# Sequence changes in a minibinder against a DUF59 protein

The target is a DUF59 domain-containing protein from Micrococcales.

Target sequence: MTPPRTTAEPAGDERMRQLQAARDALSYVFDPELEVDLVNLGLVYGIEHDADGTIVLTLTLTTPECPLTHRIEQDIDFHLKHVVPAYRISWVWIPRWHEGLITEEGRDMLLTAGYRVSVRKFGL

Starting binder: SRYISPEAREQVREVLRAVREALKNGATEETADALVRAFMSIDFGDNAQLKRIKRYVEKRRKAPPPEVFLGYLAFLAKLILR

Predicted complex (target, then binder):
């Protein structure tokens, strides 16, 4: 019996690489009010493939009334359009964003920018 | 202390100017490396946040294309100058 042909990288490895590439790209997309990237602000609730293989970015904002989602979407597109084959954005407002979701790097950026950041509540 | 010396602030302004010029003229790996070295040479004294920010810059240097990286460096320089 001949061994099976090797053709391409397993689909699971490629899917995981795409998710990581999407997350890395989002770390260069900045909230236009706070000027910290979406990953470090804790605004990326999830990144996963849907049934069609499209990457779904589950995102929130620090306030649901933010009028700048279009600008954020433009920046996301600039960074992702050549990184993954297809994506879409799912904006969610539950659970509510809170300062405890900010990473250590995000906190350093906010403090450097002169924002006051609570020292008590950055862990959950 | 949390303050940045006037000398360090001026060096950050110089890096920001140079980053903006490089972005206008077409960013290269050589230019990105030179501007990272310039940024890393700035003495922020005892400012713990800025020492950590230097570490974050170093970690990110090679991951994205030069233009994307220099945009990030410009963004950080603007944060520091606020």
């Amino acid at each position: 019996m001949t061994p099976p042909r090797t053709t391409a990288e397993p689909a699971g490895d490629e899917r995981m690489r795409q998710l990581q590439a999407a997350r890395d790209a989002l770390s260069y997309v900045f909230d236009p009010e706070l000027e910290v990237d979406l990953v470090n602000l804790g605004l990326v609730y999830g990144i996963e493939h849907d049934a069609d293989g499209t990457i779904v970015l589950t995102l929130t904002l620090t306030t649901p009334e933010c009028p700048l989602t279009h600008r954020i979407e433009q920046d996301i597109d600039f960074h992702l359009k050549h990184v993954v084959p297809a994506y879409r954005i799912s904006w969610v407002w539950i659970p509510r964003w809170h300062e405890g979701l900010i990473t250590e790097e995000g906190r350093d950026m906010l403090l450097t920018a002169g924002y006051r950041v609570s020292v008590r509540k950055f862990g959950l | 202390s949390r303050y940045i010396s006037p000398e360090a602030r001026e060096q950050v302004r110089e890096v920001l100017r140079a980053v903006r010029e490089a972005l206008k003229n077409g960013a290269t790996e050589e230019t990105a490396d030179a501007l990272v070295r310039a940024f890393m040479s700035i003495d922020f004294g005892d400012n713990a946040q800025l020492k950590r920010i230097k570490r974050y810059v170093e970690k990110r240097r090679k991951a994205p294309p030069p233009e994307v990286f220099l945009g990030y460096l410009a963004f950080l320089a603007k944060l520091i100058l606020r």

All structures and binding effects here are computed rather than measured, and they could be mistaken.

## Trial 1: R52H, Y56L and F75Y

The starting binder is the first incumbent, the design to beat. It has no reliable placement on the target, so its residues have no known partners. This trial makes R52H and Y56L in the binder's helix 3 and F75Y in helix 4.

The variant is predicted to bind less avidly than the incumbent and is dropped. Its placement is also uncertain, so contacts offer no explanation.

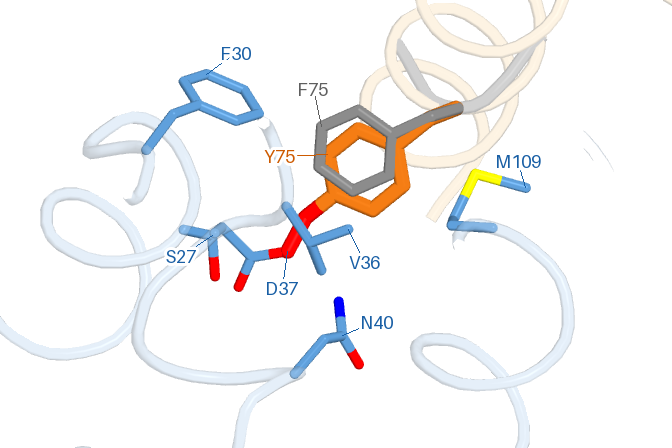
F75Y near target F30, V36 and M109, with the old binder laid onto the new pose; old side chains are gray, new ones orange and target residues blue. Each close-up shows one of several predicted models, with close polar atoms joined by dashes; the text goes by what most predictions agree on, which may be fewer bonds.

## Trial 2: R60G

R60G removes a long, positive side chain with no established partner from helix 3.

With this change, the modelled interaction is undermined, and R60 stays. There is still no dependable pose, though glycine's tendency to loosen helices may contribute.

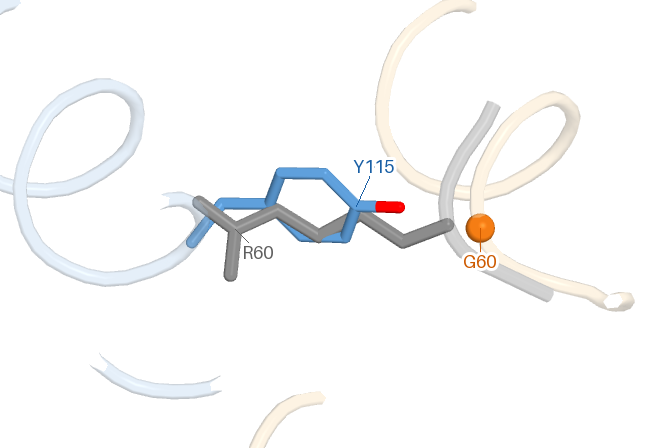
R60G and target Y115, with the old binder laid onto the new pose.

## Trial 3: K62E, P64L and Y72R

K62E reverses a charge in helix 3, P64L replaces a proline in the following loop, and Y72R trades a ring for a charge in helix 4. The old residues' partners are unknown.

The binder ends up binding worse in the prediction, and the set is discarded. With the docking unresolved, no one change can be blamed.

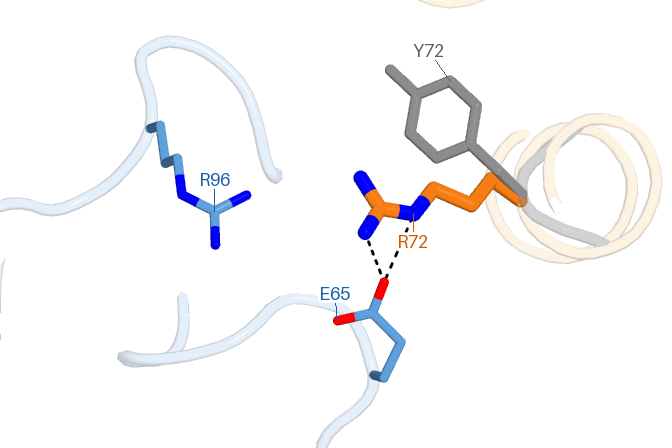
Y72R near target E65 and R96, with the old binder laid onto the new pose.

## Trial 4: Q49F

Q49F puts an aromatic ring in place of a polar helix 3 residue whose contacts are undetermined.

The binder bearing Q49F is expected to stick less well than the incumbent, so glutamine remains. The model again gives no trustworthy interface to interpret.

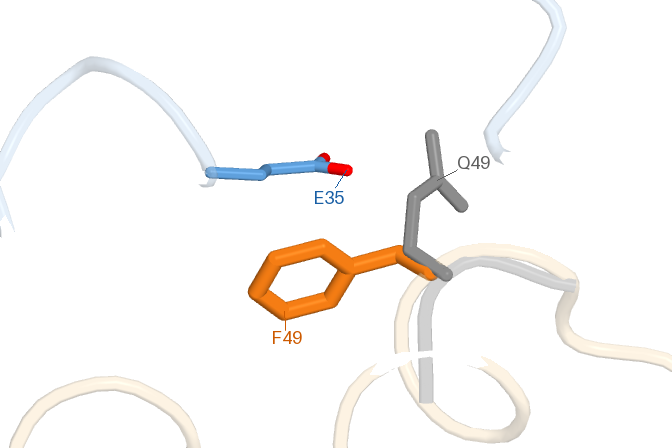
Q49F and target E35, with the old binder laid onto the new pose.

## Trial 5: A63N, Y72A and R82Y

A63N adds an amide to helix 3, Y72A trims a ring from helix 4, and R82Y replaces the terminal arginine. None has an assigned partner.

Computationally, this binder compares unfavorably with the incumbent and is set aside. It finds no convincing position, leaving the cause open.

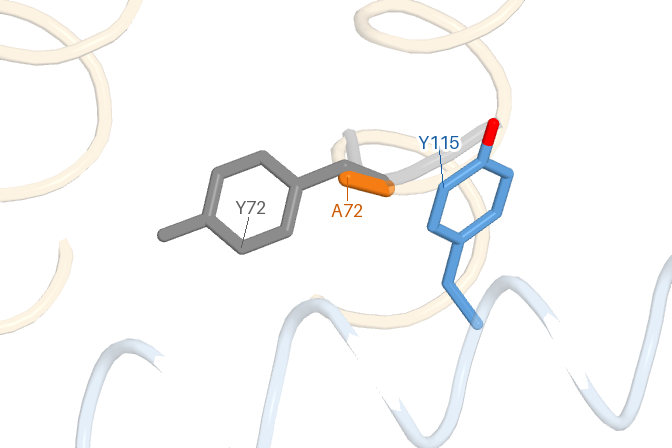
Y72A and target Y115, with the old binder laid onto the new pose.

## Trial 6: P64F

P64F swaps the rigid loop proline, still without known contacts, for a bulky aromatic residue.

The P64F variant is predicted to bind less avidly than the incumbent and is not kept. Its pose is too doubtful to say why.

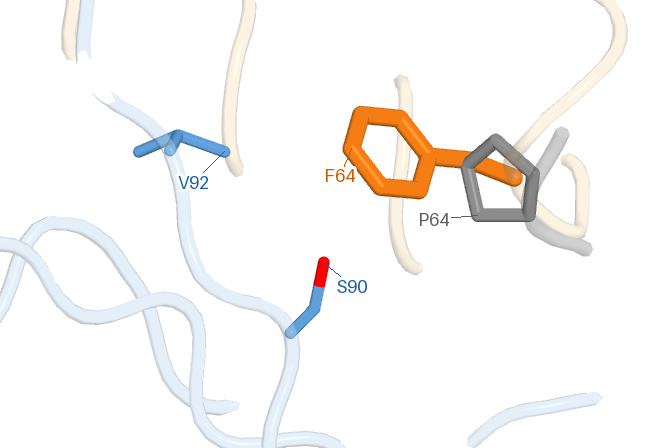
P64F near target S90 and V92, with the old binder laid onto the new pose.

## Trial 7: V68I

V68I lengthens a branched hydrophobic side chain in helix 4 by one carbon. The valine has no defined partner.

Due to V68I, the predicted interaction is reinforced, and this becomes the incumbent. A credible pose appears, with I68 resting against the target's Y28, F78 and H79. The extra carbon plausibly fills out the fit against these rings, helping one arrangement prevail.

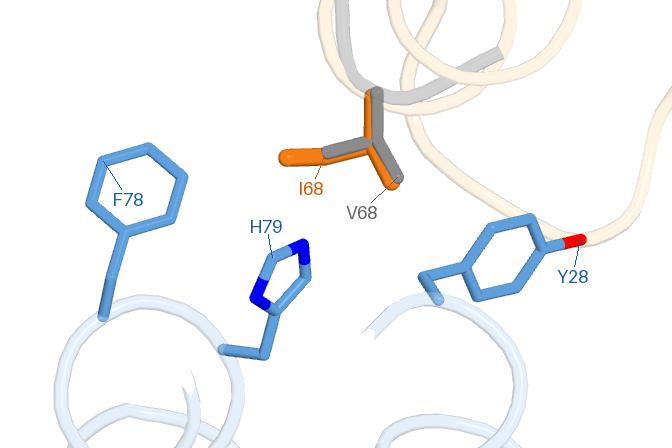
V68I with target Y28, F78 and H79.

## Trial 8: R52A, L76M and L79F

The changes are R52A in helix 3, and L76M and L79F in helix 4. R52 forms a salt bridge with the target's D108. L76 touches target M109, while L79 lies against target E35, M109, T112 and A113.

The binder ends up with far worse predicted binding and loses its defined pose, so the incumbent stands. Deleting a charge pair could be responsible, as could crowding a snug leucine site, but the trial cannot separate the three changes.

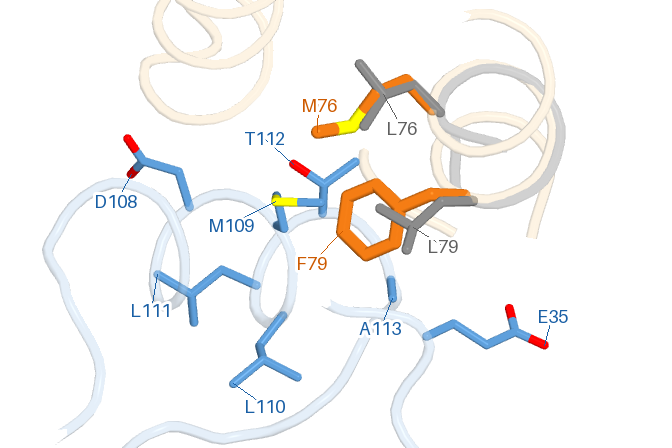
L79F and L76M near target E35, M109, T112 and A113, with the variant laid onto the earlier design's pose.

## Trial 9: Y56L

Y56L now comes alone. The helix 3 tyrosine leans on the target's E105 and D108 and hydrogen-bonds to D108.

The binder bearing Y56L is modelled to stick far worse than the incumbent and is rejected. Its placement becomes unreliable. Leucine is shorter and cannot donate a side-chain hydrogen bond, so this acidic patch probably needs a polar group with reach.

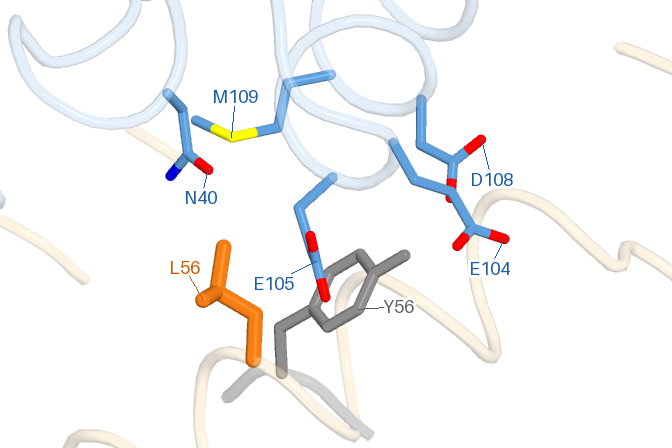
Y56L near target E104, E105 and D108.

## Trial 10: F75K

F75K replaces a helix 4 ring that sits against the target's F30 and E35.

Computationally, this binder compares far more favorably than the incumbent and takes its place. K75 keeps the F30 contact but leaves E35, and the binder's R82 loses its salt bridge to E35. These losses do not explain the gain. Possibly lysine's carbon chain is enough for F30, while its positive tip suits the acidic neighborhood better than a ring does.

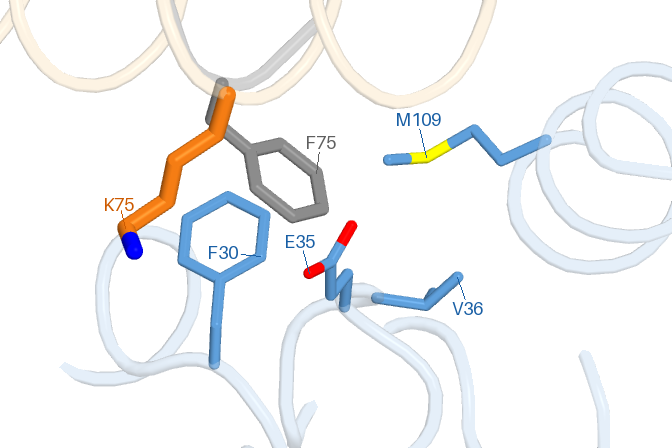
F75K with target F30, E35, V36 and M109.

## Trial 11: Y56R, P64A and G71M

This trial combines Y56R, P64A and G71M. Y56 contacts the target's E105 and D108, loop residue P64 touches target Y28, and G71 in helix 4 has no lasting partner.

The variant is predicted to bind more avidly than the incumbent, and all three changes carry forward. R56 forms salt bridges with E105 and D108, M71 reaches target F78, and A64 only grazes Y28. The binder's R60 gains a hydrogen bond to target S27, while I53 and L76 ease off target T112 and M109, respectively.

Arginine offers the polar reach that leucine lacked, and methionine adds hydrophobic surface. Either could help, but neither is tested alone.

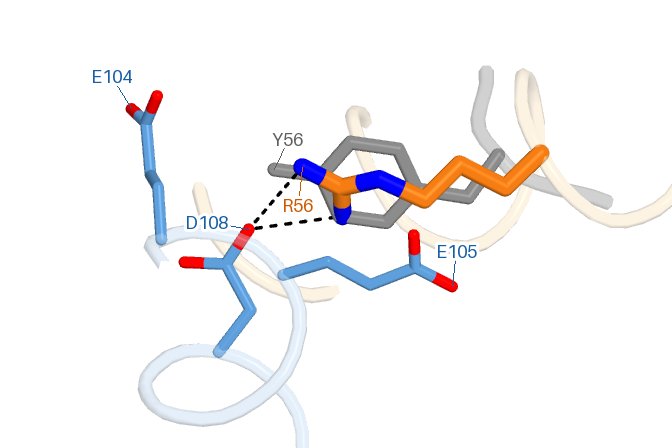
Y56R with target E104, E105 and D108.

## Trial 12: L35A, Q49N and L76I

The changes are L35A in helix 2, Q49N and L76I. The binder's L35 makes no consistent target contact, Q49 lies against target D108 and L111, and L76 brushes target M109.

Together they reinforce the modelled interaction, giving a new incumbent. A35 stays off the interface, I76 still skims M109, and N49 only lightly meets target D108, L111 and T112. The binder's I53 regains T112, but R56 loses its bridge to target E105. Helix 3 may sit a little differently, though these mixed shifts give no clear cause.

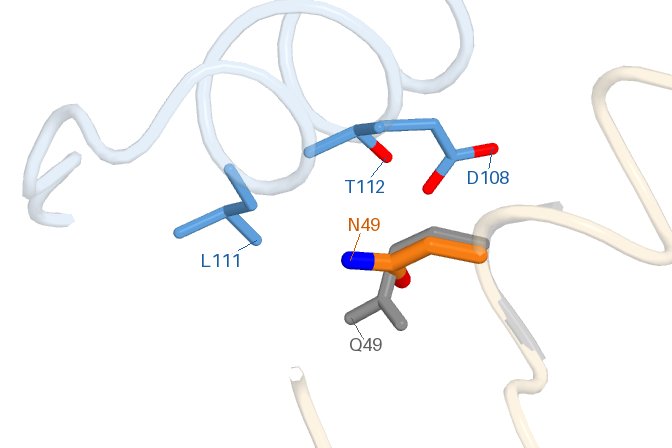
Q49N with target D108, L111 and T112.

## Trial 13: K75P

K75P puts proline within helix 4, where lysine rests on the target's F30.

The binder ends up binding worse in the model, so K75 stays. P75 touches both F30 and target E35. The binder's K78 and L79 also gain contact with E35, K78 through a salt bridge, while I53 loses target D108. The new contacts evidently do not compensate, perhaps because proline strains the helix and removes a useful charge.

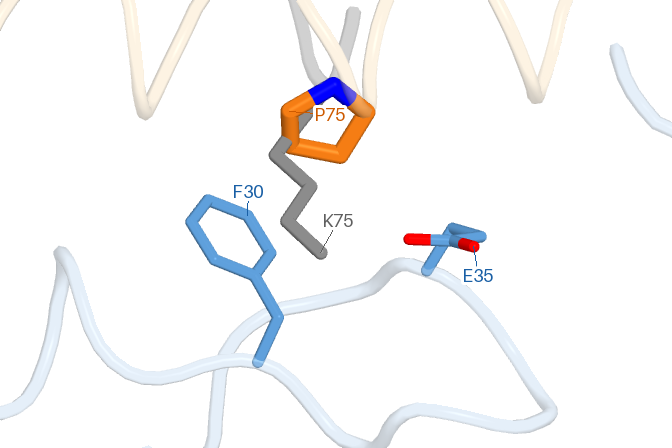
K75P with target F30 and E35.

## Trial 14: Y3N, V36L and N47L

Y3N and N47L fall in loops, and V36L in helix 2. None of the old residues touches the target consistently.

The binder bearing all three is expected to stick better than the incumbent and replaces it. The new residues also stay clear of the target. Elsewhere, the binder's S1 meets target T112 and forms a backbone-to-backbone hydrogen bond with it, N49 settles against target D108, and R60 loses a hydrogen bond to the backbone of target S27. The benefit seems indirect, perhaps through repositioning of the binder's N-terminus.

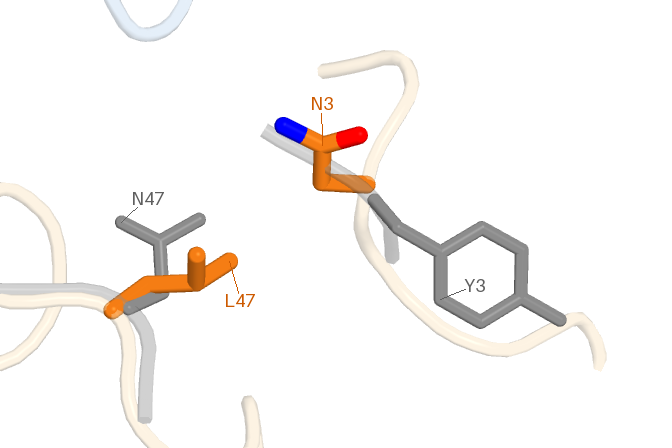
Y3N and N47L, with no target residue close enough to be drawn.

## Trial 15: K78Q

K78Q neutralizes a lysine in the binder's helix 4 that only glances off the target's E35.

Computationally, this binder performs comparably to the incumbent, which is retained. Q78 has no persistent partner, and I68 picks up contact with the target's F78. The lysine's marginal contact apparently contributes little.

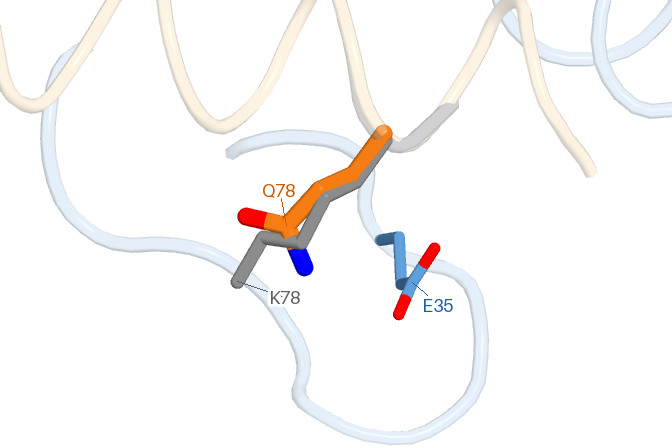
K78Q and target E35.

## Trial 16: R60K, A63L and L79N

This trial makes R60K, A63L and L79N. R60 hydrogen-bonds to the target's S27, lies against its Y28 and forms a salt bridge with its E105. A63 has no regular contact, and L79 nestles against target M109, T112 and A113.

The variant is predicted to bind far less avidly than the incumbent and is dropped. No dependable pose remains. Lysine keeps the charge but lacks arginine's flat, multiply bonding head, and asparagine is poorly suited to a largely nonpolar site. Both are plausible causes, and A63L cannot be excluded.

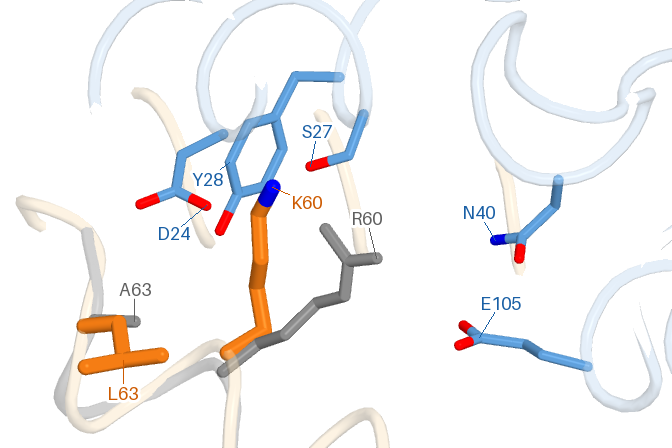
R60K and A63L near target D24, S27, Y28 and E105, with the variant laid onto the earlier design's pose.

## The best design overall

The best design comes from trial 14, with a confidently modelled interface and far better predicted binding than the start. It carries Y3N, L35A, V36L, N47L, Q49N, Y56R, P64A, V68I, G71M, F75K and L76I.

Final binder: SRNISPEAREQVREVLRAVREALKNGATEETADAALRAFMSIDFGDLANLKRIKRRVEKRRKAAPPEIFLMYLAKIAKLILR

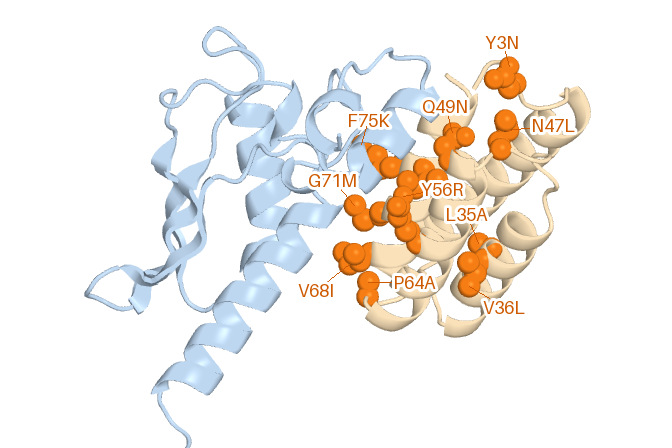
The whole final complex, with the target pale blue, the binder pale orange and side chains that differ from the start as orange spheres.

## What this target wants

The predictions favor long, positive side chains on helix 3, facing the target's acidic patch. Binder R52 and R56 pair with target D108, and R60 pairs with E105 while also engaging S27 and Y28.

On helix 4, they favor hydrophobic contact with the target's rings: I68 on Y28, M71 on F78, and Y72 on Y28 and F30. Position 75 does best with lysine alongside F30. The single changes V68I and F75K are the most direct evidence.

Binder L79 covers target M109, T112 and A113. Target T112 also gathers the binder's L50, I53 and I80, with hydrogen bonds from N49 and the S1 backbone. The terminal R82 bridges to target E35 and hydrogen-bonds to Y115 and the E33 backbone. Of these contacts, none is tested in isolation on a docked design.

The predictions argue against leucine at binder position 56 and against proline or the original phenylalanine at 75. They also suggest leaving R52, R60 and L79 alone, although the large losses involving them all come from combined changes.